# Variants of a minibinder against a bacterial integration host factor-like protein

The starting design is a 78-residue minibinder that lays its strands against a mostly helical, arginine-rich site on the target, a bacterial integration host factor-like helix-two turn-helix domain-containing protein.

Target sequence: MAAVKETASTAPQTPERSRQQRLEALRRANDIRSERARLKERLRKGELAITDVLSDPPPCVHTAKVLDLLLAVPKYGRVKANKVLERCRVSPSKTVNGLTPRQRKELVEVLRG

Starting design: MEKRILILELEFHQEFGPDVFAYFFKDKKGKEVKGVSDKEIENLREDKLYLVTFYVLAEENGTIWADLTYGSVILINQ

Backbone model:
Amino acid sequence: MAAVKETASTAPQTPERSRQQRLEALRRANDIRSERARLKERLRKGELAITDVLSDPPPCVHTAKVLDLLLAVPKYGRVKANKVLERCRVSPSKTVNGLTPRQRKELVEVLRG
Amino acid sequence: MEKRILILELEFHQEFGPDVFAYFFKDKKGKEVKGVSDKEIENLREDKLYLVTFYVLAEENGTIWADLTYGSVILINQ
């Protein structure tokens, strides 16, 4: 029964295992969302600098849009945030982990000014 | 696996991994339905109402944890 062992290794995961894996992934996504919300609140309150977040991003913002983090900071409205991104040639859809080293450096320099 | 069909408002969505696309909904009473799909569902907009078909992964503390992979998310127009 040589074909059966490959079925066990390449077969679709059983409904229960696949369900458990999906639930675990979803719980992790929910935790990341919660951590991101708390980080944004710290940005809003001035307890955390956006430049520190961009320089050393915690995992909860790795897939967050840079624009969304900028908009959490009170002094950055949509117009000012978009001008910062445009100056640094960063797409409004760019994620934190998607920044090149050059883009990250430029953003941090502009935001410190 | 239990299948449900509800009218839900999309509150949040994002990719969290190559096969982890999260879609968080609520009903009009504030009950949360937190779903995952292994495929991106295109053209979804936050604060819109959808007819959502999903399979229940777990239900606890008033929150439904849902699998959307084999379900559907259909915009309710008008």

All structures and binding outcomes here are computed predictions, not laboratory measurements. Each variant is built on the running best, initially the starting design, and its changes carry forward only if it ranks higher.

## F24Q and K34L

Binder Phe24, on strand 2, rests against target Leu26, Asn30 and Arg33, while binder Lys34 hydrogen-bonds to that same asparagine. Is the target predicted to be bound less tightly after F24Q and K34L?

Result: Yes, far less tightly. No reliable pose emerges. Losing the ring, the hydrogen bond or both may be responsible.

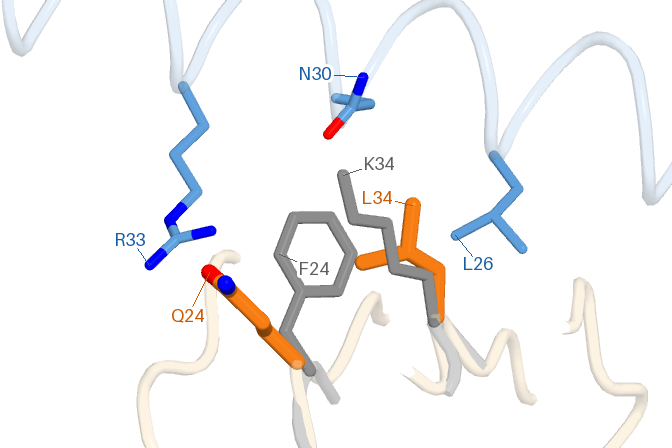
F24Q and K34L overlaid on the earlier pose, with old side chains gray, new ones orange and target Leu26, Asn30 and Arg33 blue. Each close-up shows one of several predicted models, with close polar atoms joined by dashes; the discussion ignores those that don't recur across predictions.

## D67E

Binder Asp67, on strand 5, forms a salt bridge with target Arg22. In predicted binding, is D67E an improvement or a regression?

Result: A regression. The binder's placement becomes uncertain. Glutamate keeps the charge but is one carbon longer, so the bridge probably depends on reach.

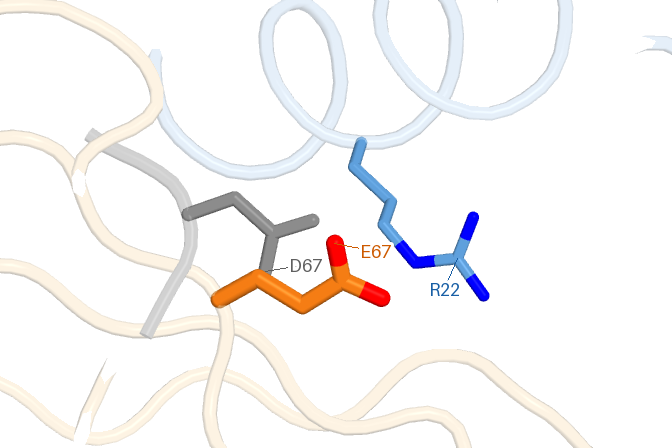
D67E beside target Arg22.

## V33Y and W65Y

Binder Val33 has no stable target contact, whereas Trp65, on strand 5, covers target Leu23, Leu26, Arg27 and Asn30. Would V33Y with W65Y be expected to bind better or worse?

Result: Neither; about the same, so the running best stands. Binder Tyr33 makes no lasting contact, and Tyr65 keeps only target Leu26. The pose shifts: binder Glu11 gains a salt bridge to target Arg33, and binder Phe12 and Phe16 reach target Arg36 and Arg28, respectively. These gains may offset the smaller ring and the packing lost at binder Val20, Lys34 and Ala58.

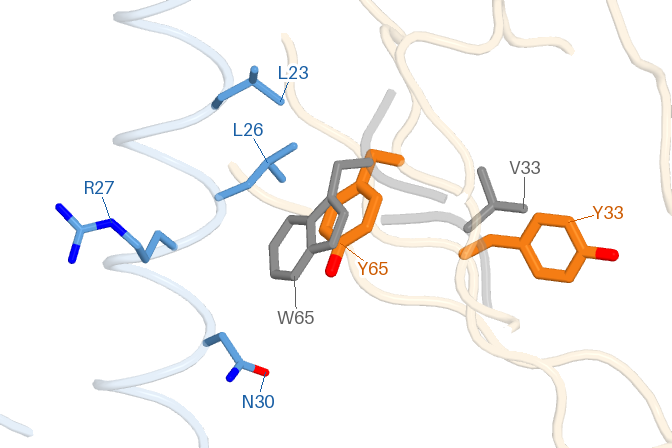
W65Y and V33Y, with target Leu23, Leu26, Arg27 and Asn30.

## F16N and F24E

Binder Phe16, on strand 1, lies against target Ala29 and Ile32, near the patch under binder Phe24. What is the expected binding outcome of F16N with F24E?

Result: Likely impaired. The model finds no dependable pose. Two smaller polar groups probably cover the helix poorly, though neither change is isolated.

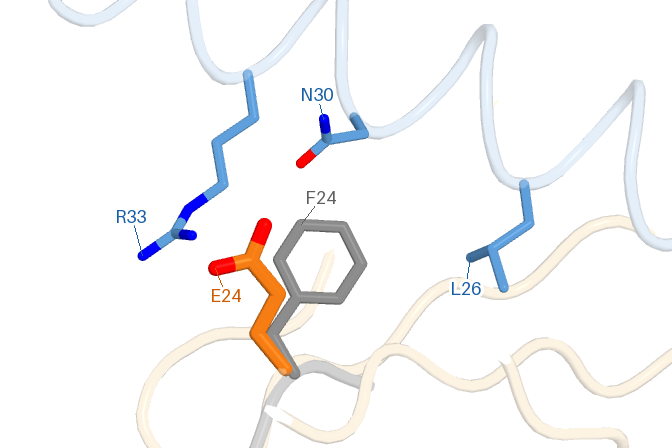
F24E overlaid on the earlier pose, with target Leu26, Asn30 and Arg33.

## A22N

Binder Ala22, on strand 2, only grazes target Leu26 and Ala29. Will modelled binding be less tight after A22N?

Result: Yes, less tight. The pose is unresolved. A larger, polar amide may fit badly beside these nonpolar residues.

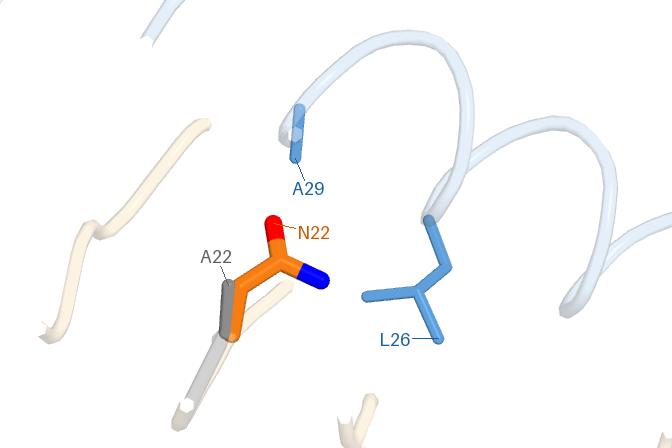
A22N overlaid on the earlier pose, with target Leu26 and Ala29.

## V20A

Binder Val20, also on strand 2, sits against target Ala25. Is V20A a predicted improvement or regression in binding?

Result: A regression. No clear placement is found. Alanine may be too short to meet so small a partner.

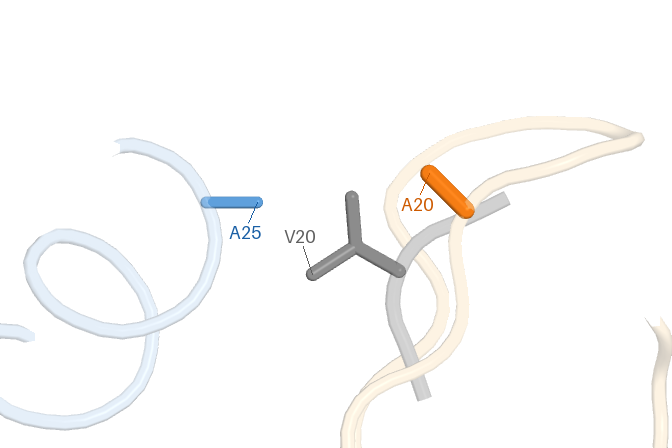
V20A beside target Ala25.

## F12R and W65Y

Binder Phe12, on strand 1, leans on target Arg33, and binder Trp65 covers the patch around target Leu26. Would F12R with W65Y be expected to bind better or worse?

Result: Far worse. There is no trustworthy pose. Since W65Y is tolerated alongside V33Y, suspicion falls on the new positive charge facing target Arg33.

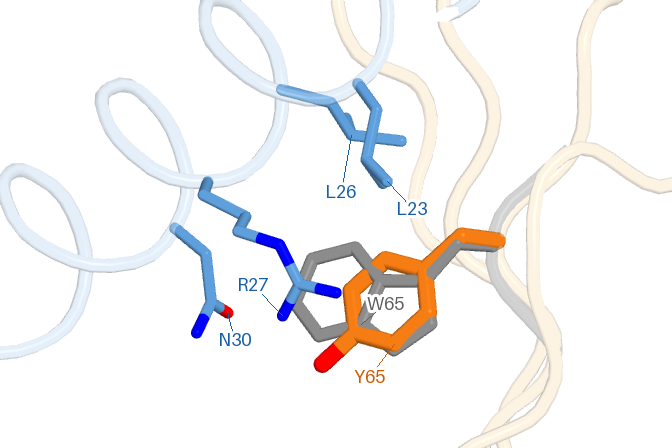
W65Y overlaid on the earlier pose, with target Leu23, Leu26, Arg27 and Asn30.

## F24I and E60M

Binder Phe24 contacts target Leu26, Asn30 and Arg33, while binder Glu60, on strand 4, forms a salt bridge with target Arg27. What binding outcome is expected from F24I with E60M?

Result: Likely impaired. The new contacts are uncertain. Branched isoleucine lacks a flat ring and methionine lacks a charge, and either loss could matter.

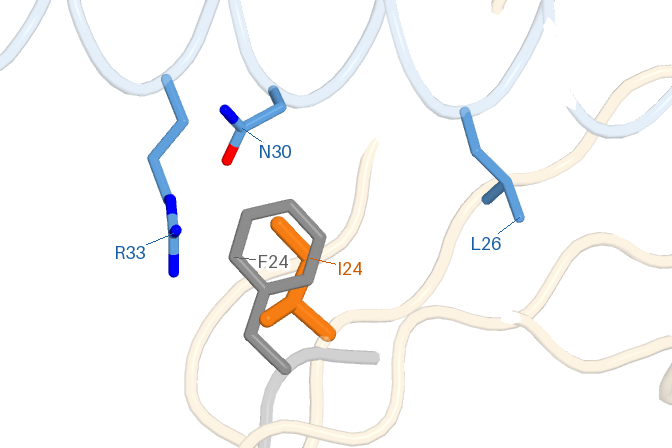
F24I with target Leu26, Asn30 and Arg33.

## Q14Y and A22F

Binder Gln14, on strand 1, hydrogen-bonds to target Arg36 and to Thr63 in a target loop, while binder Ala22 brushes the helix. Is binding predicted to be less tight after Q14Y and A22F?

Result: Yes, less tight. The model cannot place the binder reliably. The bulky rings may disrupt the hydrogen bonds, crowd the helix or both.

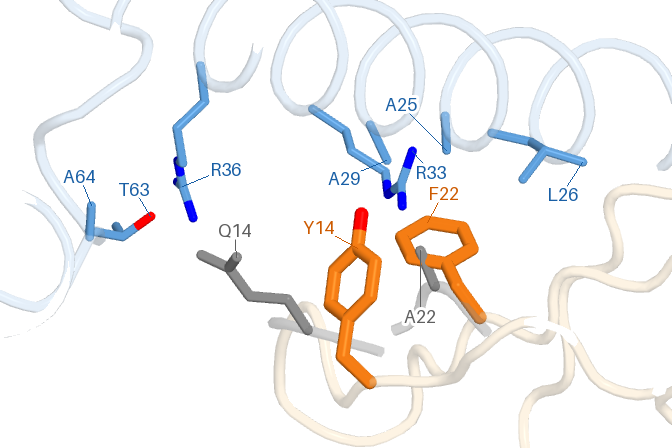
Q14Y and A22F among target residues including Leu26, Ala29, Arg36 and Thr63.

## Y70Q

Binder Tyr70, in a loop, makes glancing contact with target Arg22. In computed binding, is Y70Q an improvement or a regression?

Result: Neither; it performs on par and is not kept. The glutamine has no persistent target contact, suggesting that this position contributes little.

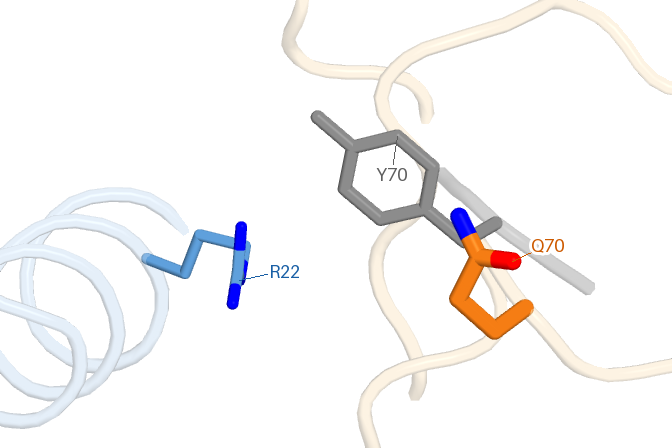
Y70Q with target Arg22.

## F24Q and E60L

Binder Phe24 lies over the helix around target Asn30, and binder Glu60 pairs with target Arg27. Would F24Q with E60L be predicted to bind better or worse?

Result: Far worse. No convincing pose appears. Both variants containing F24Q fall steeply, which points toward the missing ring, although the lost charge may contribute.

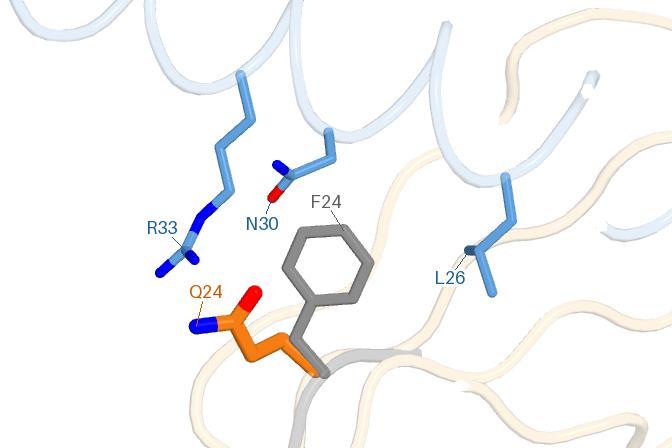
F24Q overlaid on the earlier pose, with target Leu26, Asn30 and Arg33.

## E15Q

Binder Glu15, on strand 1, just brushes target Thr63. What is the expected binding outcome of E15Q?

Result: Likely improved, by a large margin, and this variant becomes the running best. Binder Gln15 holds no regular target contact, so contacts do not explain the gain. Removing a charge at the interface edge might lower the cost of shedding water there.

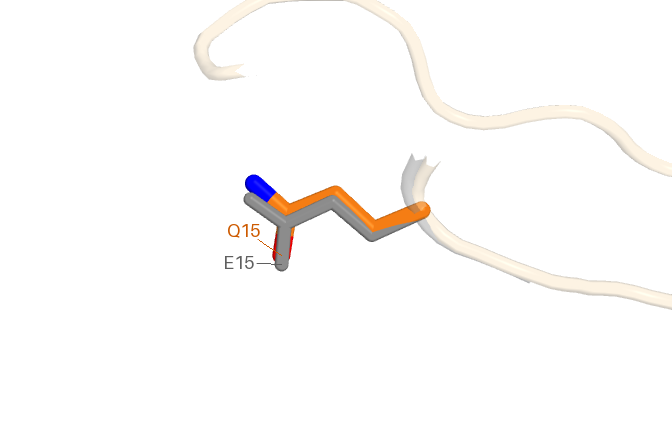
E15Q with the old binder overlaid on the new pose and no target residue near enough to draw.

## L57F

Binder Leu57, on strand 4, nestles against target Arg19 and Leu23. Is the target predicted to be bound less tightly after L57F?

Result: Yes, far less tightly. The pose becomes unreliable. Both side chains are hydrophobic, so the ring's size or shape is the likely problem.

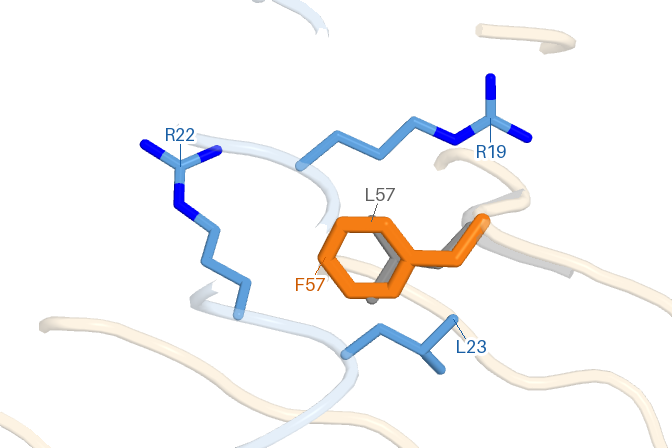
L57F overlaid on the earlier pose, with target Arg19, Arg22 and Leu23.

## E60Q and L75R

Binder Glu60 bridges to target Arg27, while binder Leu75, on strand 6, has no consistent target contact. Is E60Q with L75R a predicted improvement or regression?

Result: A regression. Binder Gln60 hydrogen-bonds to target Arg27 in place of the salt bridge, and binder Arg75 finds no stable target partner. Weaker charge attraction is plausible, but L75R could also act indirectly.

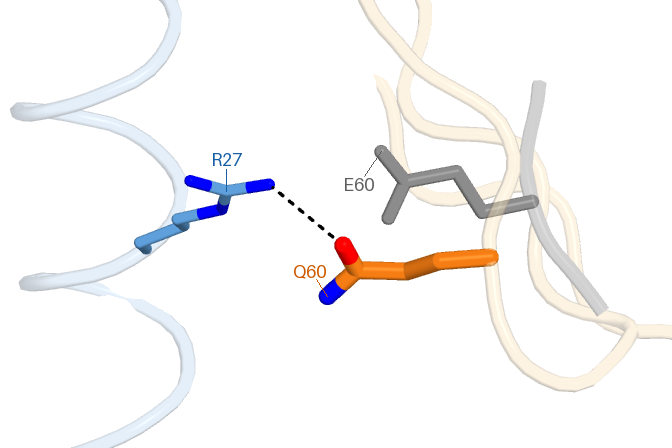
E60Q beside target Arg27.

## H13F and F24W

Binder His13, on strand 1, makes no sustained target contact, while binder Phe24 meets target Leu26, Asn30 and Arg33. Would H13F with F24W be expected to bind better or worse?

Result: Better, and both changes join E15Q in the running best. Binder Trp24 covers target Ala29, Asn30 and Arg33 and hydrogen-bonds to Asn30, while binder Asp38 gains a salt bridge with target Arg22. Binder Phe13 remains unengaged. Tryptophan's broad ring and NH donor probably suit this partly polar patch, though H13F may share the credit.

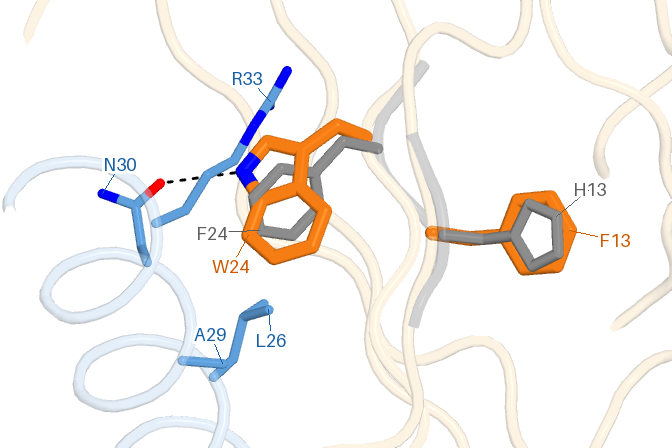
F24W and H13F, with target Leu26, Ala29, Asn30 and Arg33.

## F12R and E60D

Binder Phe12 rests on target Arg33, and binder Glu60 pairs with target Arg27. What binding outcome is expected from F12R with E60D?

Result: Likely impaired, severely. Binder Asp60 keeps the salt bridge, but binder Arg12 sits close to the like-charged target Arg33. Binder Gln14 loses its hydrogen bond to target Thr63, and binder Trp24 leaves target Ala29. Repulsion is the likeliest cause, although F12R is not isolated.

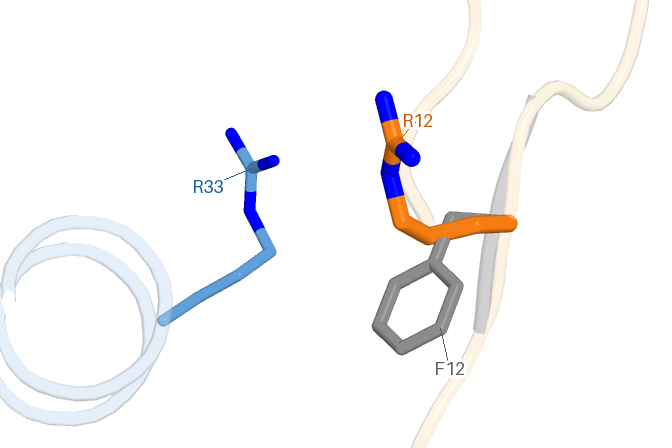
F12R beside target Arg33, with the old binder overlaid on the new pose.

## F12D

Binder Phe12 offers target Arg33 an uncharged aromatic surface. Will modelled binding be less tight after F12D?

Result: Yes, less tight. Binder Asp12 forms a salt bridge with target Arg33, and the pose shifts, bringing binder Phe16 against target Arg33 and Arg36. Binder Gln14 loses its hydrogen bond to target Thr63, while binder Val20 and Trp24 leave target Ala25 and Ala29, respectively. The ring seems to seat the binder in a way that charge pairing cannot.

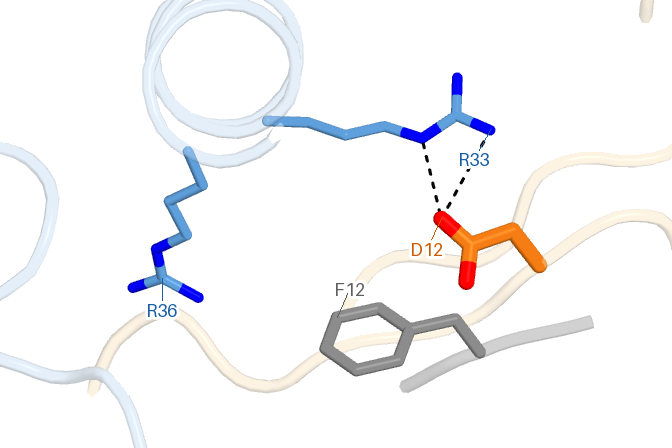
F12D with target Arg33 and Arg36.

## The design with H13F, E15Q and F24W

The overall best carries these three changes and ranks far above the start in predicted binding, with a confidently modelled interface.

Final design: MEKRILILELEFFQQFGPDVFAYWFKDKKGKEVKGVSDKEIENLREDKLYLVTFYVLAEENGTIWADLTYGSVILINQ

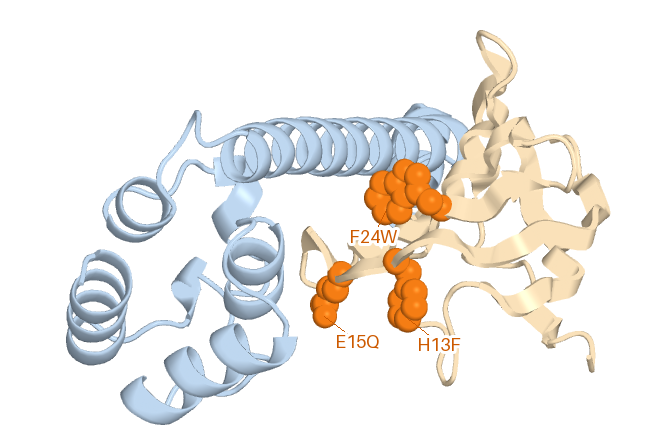
The final complex, with the target pale blue, the binder pale orange and the H13F, E15Q and F24W side chains as orange spheres.

## What does this target want from a binder?

The predictions favor aromatic cover along the target helix, from binder Phe12, Phe16, Trp24 and Trp65, although tyrosine at position 65 is tolerated alongside V33Y. Around these rings, they prefer modestly sized nonpolar side chains: binder Val20, Ala22 and Leu57.

They also favor polar partners for the target's arginines and asparagine. Binder Asp38 and Asp67 pair with target Arg22, and binder Glu60 with target Arg27. Binder Gln14 hydrogen-bonds to target Arg36 and Thr63, and binder Trp24 and Lys34 to target Asn30. At binder position 15, neutral glutamine is strongly preferred to glutamate.

On the binder, the predictions argue against either charge at position 12, alanine at 20, larger residues at 22, phenylalanine at 57 and a longer acid at 67. Less certainly, because the changes come in pairs, they disfavor tyrosine at 14, removing the rings at 16 and 24, and neutralizing position 60.